Client: Which surface of the target does this antibody Fv cover?

The target is Caenorhabditis elegans vitellogenin-1: SVCKVQKNQIRTFDDVLYNTPLTTCYSLIAKDCSEEPTFAVLSKKTEKNSEEMIIKVIRGEQEIVAQLQNEEIRVKVDGKKILSEDYSAHQIERLGESDIVIELPEGEVRFDGYTIKTQLPSYSRKNQLCGLCGNNDDESTNEFYTSDNTETKDIEEFHRSYLLKNEECE

The starting Fv is: VH: EVQLVQSGAEVKKPGSSVKVSCKASGGTFSNYAISWVRQAPGQGLEWMGGIIPIFGTANYAQKFQGRVTITADESTSTAYMELSSLRSEDTAVYYCARGYYRGSAFDIWGQGTLVTVSS VL: NFMLTQPHSVSESPGKTVTISCTRSSGSIASNYVQWYQQRPGSAPTTVIYEDNQRPSGVPDRFSGSIDSSSNSASLTISGLKTEDEADYYCQSYDSSTHWVVFGGGTKLTVL

Predicted structure:
Amino acid sequence: SVCKVQKNQIRTFDDVLYNTPLTTCYSLIAKDCSEEPTFAVLSKKTEKNSEEMIIKVIRGEQEIVAQLQNEEIRVKVDGKKILSEDYSAHQIERLGESDIVIELPEGEVRFDGYTIKTQLPSYSRKNQLCGLCGNNDDESTNEFYTSDNTETKDIEEFHRSYLLKNEECE
Amino acid sequence: EVQLVQSGAEVKKPGSSVKVSCKASGGTFSNYAISWVRQAPGQGLEWMGGIIPIFGTANYAQKFQGRVTITADESTSTAYMELSSLRSEDTAVYYCARGYYRGSAFDIWGQGTLVTVSS
Amino acid sequence: NFMLTQPHSVSESPGKTVTISCTRSSGSIASNYVQWYQQRPGSAPTTVIYEDNQRPSGVPDRFSGSIDSSSNSASLTISGLKTEDEADYYCQSYDSSTHWVVFGGGTKLTVL
Repeated sequence: SVCKVQKNQIRTFDDVLYNTPLTTCYSLIAKDCSEEPTFAVLSKKTEKNSEEMIIKVIRGEQEIVAQLQNEEIRVKVDGKKILSEDYSAHQIERLGESDIVIELPEGEVRFDGYTIKTQLPSYSRKNQLCGLCGNNDDESTNEFYTSDNTETKDIEEFHRSYLLKNEECE
Repeated sequence: EVQLVQSGAEVKKPGSSVKVSCKASGGTFSNYAISWVRQAPGQGLEWMGGIIPIFGTANYAQKFQGRVTITADESTSTAYMELSSLRSEDTAVYYCARGYYRGSAFDIWGQGTLVTVSS
Repeated sequence: NFMLTQPHSVSESPGKTVTISCTRSSGSIASNYVQWYQQRPGSAPTTVIYEDNQRPSGVPDRFSGSIDSSSNSASLTISGLKTEDEADYYCQSYDSSTHWVVFGGGTKLTVL
């Protein structure tokens, strides 16, 4: 299963396409919501009217933040900038000048500054995923589950439930 | 603005446990690292452990492994630290503190909670 | 895992400059950022330096931080000392191998 975020749209793990007006606040894109979580993927826009994003991947005990700067991906692990020759030590692969893959325990996240692709096995964490990418339950209905696991048909309510709003973003 | 407000001072008997709360007001804390740091009278700062609430899994300093439990409730923006099997040497001020990520500077500190362990 | 060692105390006269060291016992000091905190009696710590050499808004430019890879140490330098600088100072870093936050033992600064 692949969830794709690009151009203010999300195609979920269950192949549901909808508009998502990401903001400069982080939103939860996909998370292992099992009893023993192994990863979380978050994203925000660099600026209110930009299609360019910043991604944060929490993987076990590591926090990986990546963004495009000067046409190159810049990566920080636990707040320390790392160079591309050190990517493999952190299970990160450079695919091109502005394109990286960050490994997950059972999948991967591909990011180029404008597109986020989260790929997981179709059998993985069925009904245990949460976030804007959906729960990966093989149902492609137009029903969404908020962060408190309440079903809604209101896309804005769904988006707001995964928005991490604070005083430093809009 | 964001503030961390901790529960009040406690007096405990040896062998009991204490649970201190830390509530974030003025915003969410889900994607920040929340740490617990204690300071015994006249001593230095000692990191006990932390949690990233959106991830939900806590990590602990070796000294406290097995005695401390750190949890978070995202719906109330509150983190908790429970320390069991209390001893007189656990008498300290307990702080919660927020960092942008693990290993970052703590940009917001709670006011501290005095826990006194005496017989 | 590693320890951060600070001098127990330092003292200096108003208007002078003091440097407080923070030496990492194993692995490179440059592997993770170093933070510095000021703590006055009865108060929670406050950040005076983050990410090795950055000052939070409101911290005077007479506070500075630096890294010396050859001695495997970080330093907090306070120039133009004022009596209000009298406090305890802690360095802090992060151990990526254990995922633990590590504090130095603290340094009491006396301004005479």

Consultant: The modelled site spans several strands and their neighbouring loops, although the starting Fv cannot be placed reliably. All structures and outcomes here are computed, with no experiment behind them. Numbering runs sequentially along each chain and follows no antibody scheme.

Client: After heavy-chain Ser35 to Asn and Tyr100 to Lys, how well does it bind?

Consultant: Far better, by prediction. Lys100, in CDR-H3, forms a salt bridge with target Glu168, while Asn35 makes no lasting contact. The charge pairing may help settle the Fv, but neither mutation can be credited alone. This candidate becomes the parent sequence.

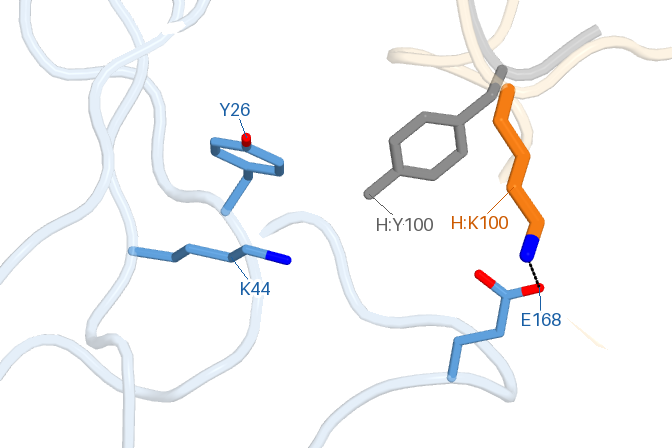
Heavy-chain Tyr100 to Lys, with the old side chain gray, the new one orange, and target Tyr26, Lys44 and Glu168 blue. Each close-up shows one of several predicted models, with close polar atoms joined by dashes; the text follows the consensus of the predictions, so the two can differ.

Client: Do heavy-chain Asn35 to Ser and Gly50 to Ala, with light-chain Gln54 to Glu, compromise binding?

Consultant: Yes, predicted binding is worse, so the parent stays. None of these positions holds the target before or after, suggesting an indirect effect. Heavy-chain Arg102 loses its packing against target Glu61, and heavy-chain Thr28 trades a hydrogen bond to the target's Lys165 backbone for contact with Asn166.

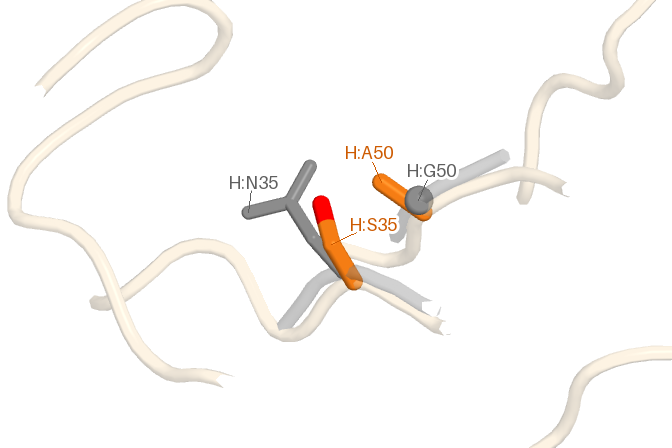
Heavy-chain Asn35 to Ser and Gly50 to Ala, with no target residue close enough to draw.

Client: Is affinity lost or gained with heavy-chain Asn35 to Ser, Gly50 to Ala and Gly103 to Asn?

Consultant: Neither, as modelled. Unlike the glycine, Asn103 rests against target Asp78 and bonds to it backbone to backbone. Light-chain Tyr94 also hydrogen-bonds to that aspartate. However, heavy-chain Lys100 loses its salt bridge, perhaps cancelling those gains. The parent is unchanged.

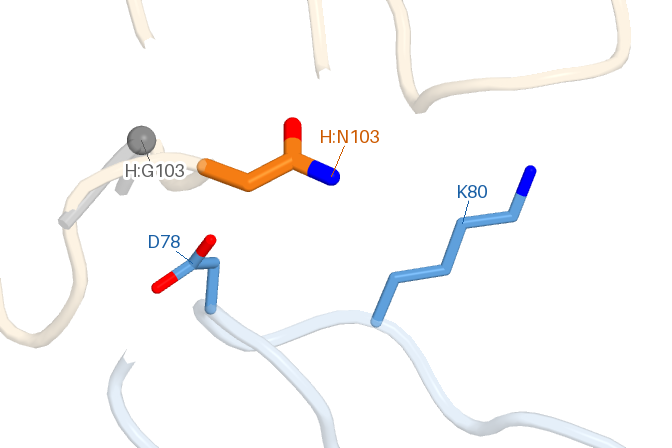
Heavy-chain Gly103 to Asn, beside target Asp78 and Lys80.

Client: Are heavy-chain Asn31 to Asp and Gly99 to Ser favourable or unfavourable?

Consultant: Strongly favourable in the prediction, and both enter the parent. In CDR-H1, Asn31 touches target Leu164 and hydrogen-bonds through its backbone to target Lys56. Aspartate keeps both contacts, adds a salt bridge to that lysine and packs against target Tyr26. Adding a complementary charge with little change in shape plausibly helps, though Ser99, without steady contacts, could contribute indirectly.

Nearby, heavy-chain Thr28 switches its hydrogen bonding from target Lys165 to Asn166 and Glu168, while heavy-chain Val2 and Arg98 release target Glu167.

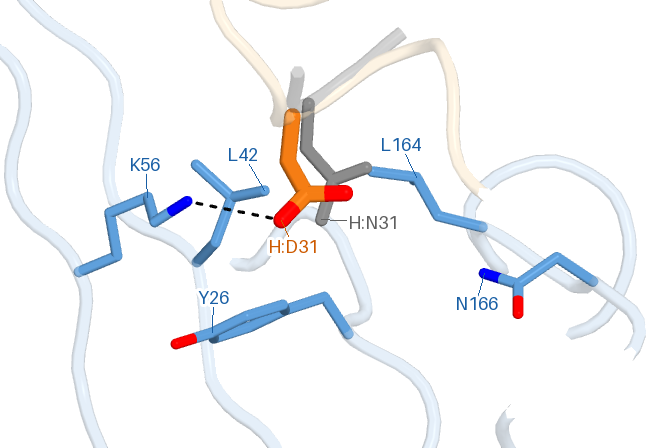
Heavy-chain Asn31 to Asp, among target Tyr26, Leu42, Lys56, Leu164 and Asn166.

Client: How well does it bind after heavy-chain Asn35 to Thr, with light-chain Thr98 to Asn and Trp100 to Val?

Consultant: About as well as before is the expectation, so none is kept. Light-chain position 98 gives up a faint contact with target Glu61, and the other two positions have no steady contact either way. Heavy-chain Thr28 loses its hydrogen bonds but rests against target Asn166, with no evident net cost.

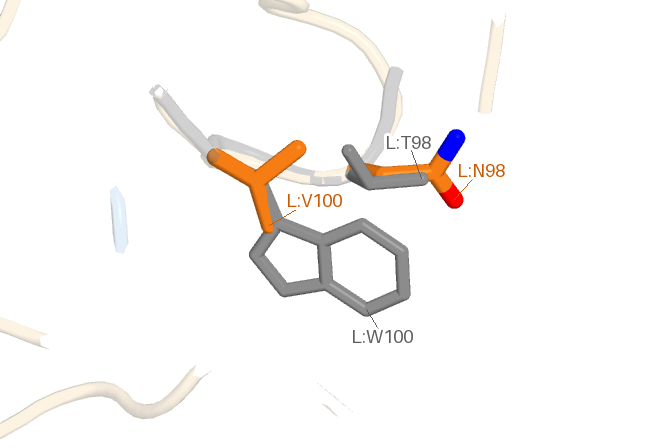
Light-chain Thr98 to Asn and Trp100 to Val, with no target residue within drawing range.

Client: Do heavy-chain Thr28 to Pro and light-chain Trp100 to Val weaken binding?

Consultant: No, the candidate is predicted to match the parent, which stays. Proline lacks threonine's hydroxyl, so it packs against target Asn166 and Glu168 instead of hydrogen-bonding to them. A new bond from the heavy-chain Gly27 backbone to target Glu167 may compensate. The valine, like the tryptophan, does not engage the target.

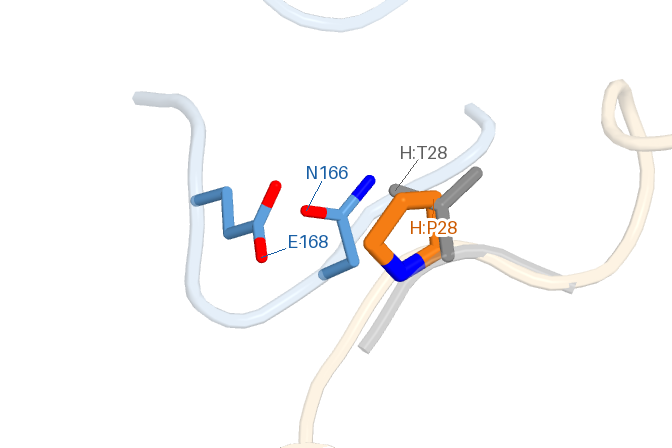
Heavy-chain Thr28 to Pro, beside target Asn166 and Glu168.

Client: Does heavy-chain Asn35 to Ser with light-chain Asn32 to His lose or gain affinity?

Consultant: It loses a little predicted affinity and is set aside. Light-chain Asn32 only grazes target Lys80, whereas histidine packs against it and hydrogen-bonds to the target's Asp78 backbone. Yet heavy-chain Thr28 loses its bonds to target Asn166 and Glu168. That loss, or an indirect effect of the serine, may outweigh the local gain.

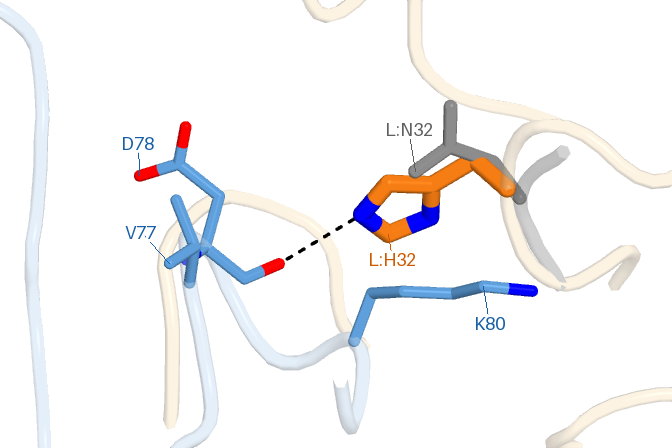
Light-chain Asn32 to His, near target Val77, Asp78 and Lys80.

Client: Is heavy-chain Gly26 to Asn favourable or unfavourable?

Consultant: Neither; it looks neutral in the model and is not adopted. Both residues merely brush target Glu167. Neighbouring hydrogen bonds rearrange, with heavy-chain Thr28 returning to the target's backbone at Lys165 and heavy-chain Ser30 bonding to it at Leu164.

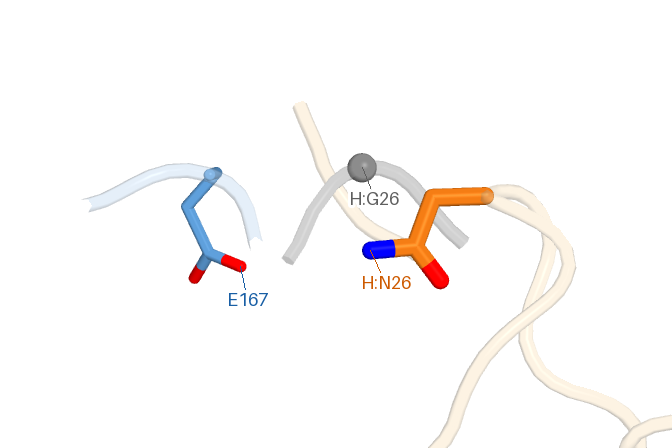
Heavy-chain Gly26 to Asn, beside target Glu167.

Client: After heavy-chain Thr28 to Pro and Gly50 to Ala, how well does it bind?

Consultant: Slightly better, as computed, making this the parent. Proline again replaces hydrogen bonds with packing on target Asn166 and Glu168, and heavy-chain Gly27 again bonds to target Glu167. Ala50 has no steady contact, but heavy-chain Asn59, also in CDR-H2, now meets target Glu61. Both mutations appear in earlier candidates that bring no gain, so the benefit may depend on the combination.

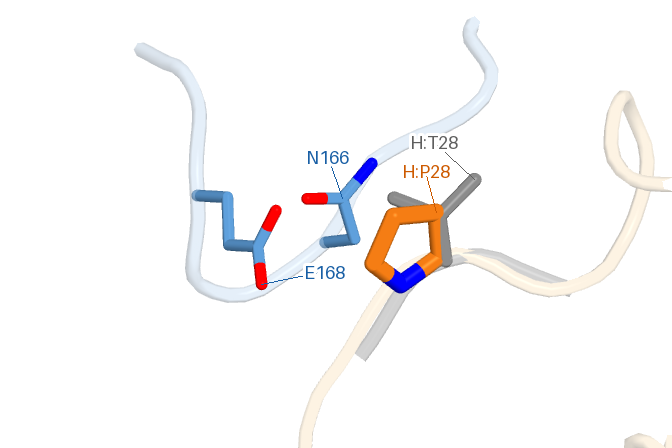
Heavy-chain Thr28 to Pro, with target Asn166 and Glu168.

Client: Does heavy-chain Tyr101 to Thr compromise binding?

Consultant: No, predicted binding holds level, and the parent keeps tyrosine. Its ring lies against target Glu63, Val65, Lys76 and Gly79. The smaller threonine touches target Glu63 and Asp78 and hydrogen-bonds to the Gly79 backbone, so the ring appears replaceable.

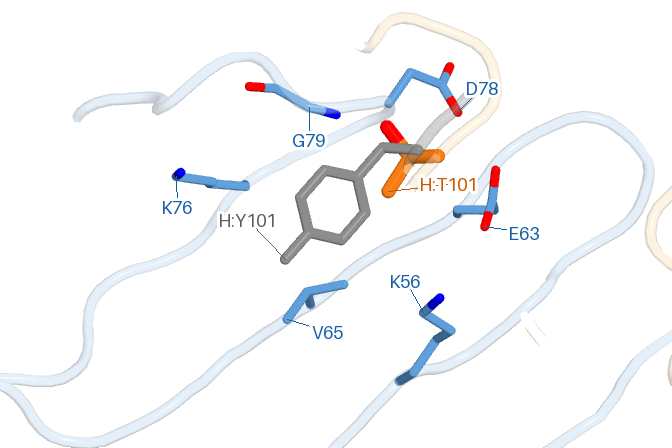
Heavy-chain Tyr101 to Thr, among target Glu63, Val65, Lys76, Asp78 and Gly79.

Client: Does affinity fall or rise with heavy-chain Pro28 to Thr and Asn35 to Ser, plus light-chain Asn32 to His?

Consultant: It is predicted to fall slightly, so the parent stands. Threonine keeps proline's contact with target Asn166 but not Glu168, and the heavy-chain Gly27 bond disappears. Histidine again engages target Asp78 and Lys80, apparently without making up the difference.

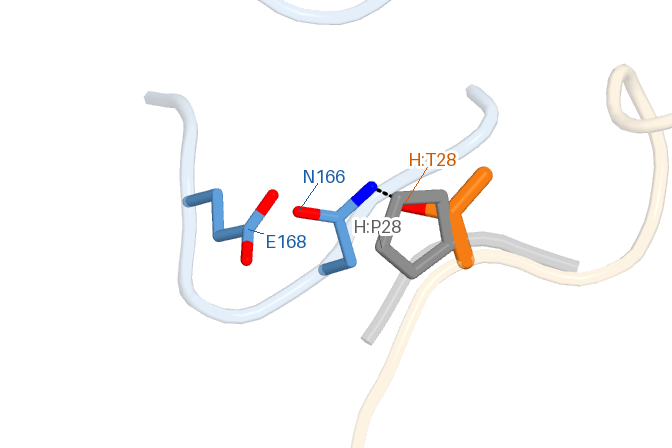
Heavy-chain Pro28 to Thr, beside target Asn166 and Glu168.

Client: Are heavy-chain Gly26 to Asn and light-chain Asn32 to Asp favourable or unfavourable?

Consultant: They are neutral in the prediction, and neither is retained. Asn26 sits more closely against target Glu167 than glycine does. Asp32 still only skims target Lys80, so nearby opposite charges need not form a salt bridge.

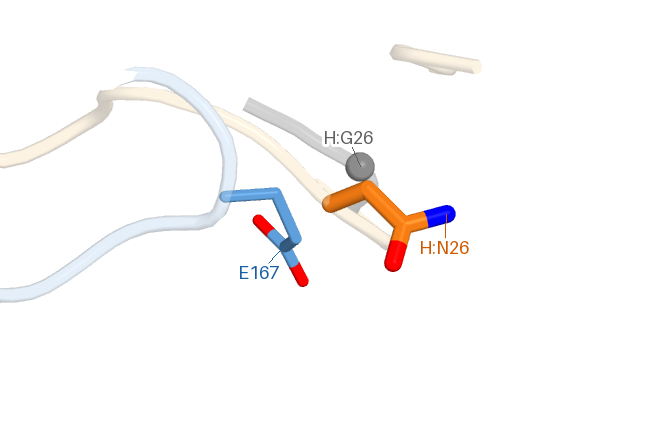
Heavy-chain Gly26 to Asn, near target Glu167.

Client: How well does it bind after heavy-chain Pro28 to Thr, Asn35 to Ser and Ala58 to Pro?

Consultant: Slightly less well, as modelled, leaving the parent in place. Threonine hydrogen-bonds to target Asn166, but proline's packing and the heavy-chain Gly27 bond are gone. Positions 35 and 58 still lack steady contacts. Heavy-chain Asp31 and Asn59 also part from target Tyr26 and Glu61 respectively, which may add to the cost.

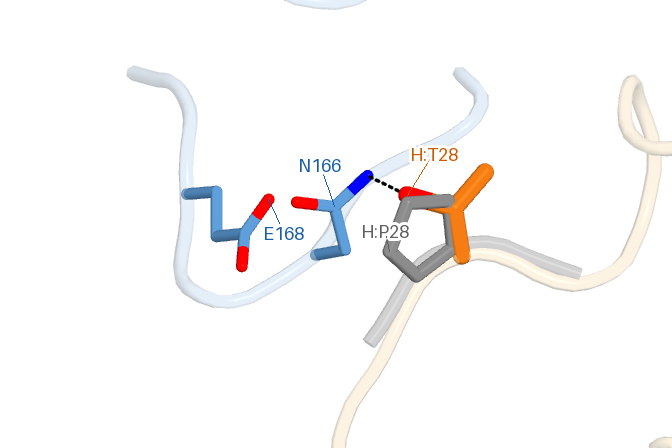
Heavy-chain Pro28 to Thr, with target Asn166 and Glu168.

Client: Do heavy-chain Asp31 to Asn and Asn35 to Ser compromise binding?

Consultant: Yes, slightly, by prediction, so both are dropped. Asn31 keeps the backbone bond to target Lys56 and the contact with Leu164, but loses the salt bridge and the packing on target Tyr26. That fits a useful role for the charge, though the serine may share responsibility.

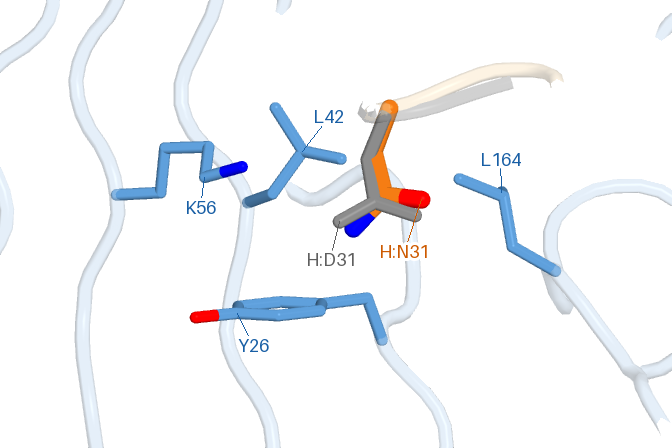
Heavy-chain Asp31 to Asn, among target Tyr26, Leu42, Lys56 and Leu164.

Client: Which candidate is best overall?

Consultant: The one carrying heavy-chain Thr28 to Pro, Asn31 to Asp, Ser35 to Asn, Gly50 to Ala, Gly99 to Ser and Tyr100 to Lys, with the light chain unchanged. Its interface is confidently modelled, and its predicted binding is far better than at the start.

Its sequence is: VH: EVQLVQSGAEVKKPGSSVKVSCKASGGPFSDYAINWVRQAPGQGLEWMGAIIPIFGTANYAQKFQGRVTITADESTSTAYMELSSLRSEDTAVYYCARSKYRGSAFDIWGQGTLVTVSS VL: NFMLTQPHSVSESPGKTVTISCTRSSGSIASNYVQWYQQRPGSAPTTVIYEDNQRPSGVPDRFSGSIDSSSNSASLTISGLKTEDEADYYCQSYDSSTHWVVFGGGTKLTVL

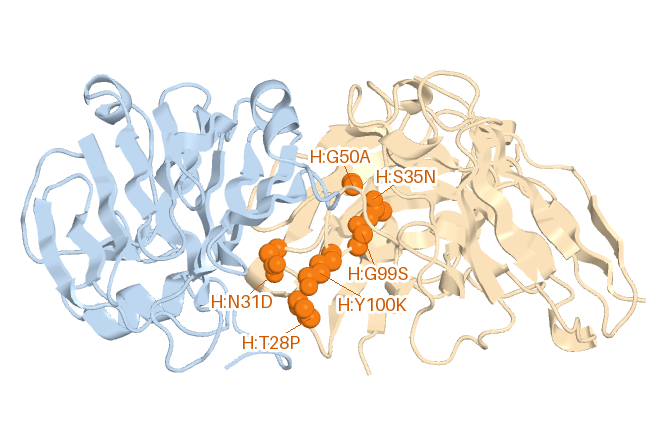
The whole complex, with the target pale blue, the binder pale orange and the mutated side chains as orange spheres.

Client: What does this target want from a binder?

Consultant: In the heavy chain, the predictions favour an acidic residue at 31 facing target Lys56, and proline at 28 against target Asn166 and Glu168. Hydrophobic heavy-chain Ile52, Ile54 and Phe55, never varied here, cover a target patch including Leu28, Phe39, Leu42 and Ile58. Heavy-chain residues 101 to 103 engage the target around Glu61, Glu63 and Asp78, with either tyrosine or threonine serving at 101. Light-chain Tyr33, Tyr94 and His99 meet target Lys80, Asp78 and Glu61 respectively.

The predictions also favour keeping heavy-chain Asn35 and Lys100, although neither has a steady contact in the final complex. They lean against serine at heavy-chain 35: that reversion never appears alone, but most candidates carrying it fare worse. Nor do they reward histidine at light-chain 32 alongside that serine, despite its extra contacts.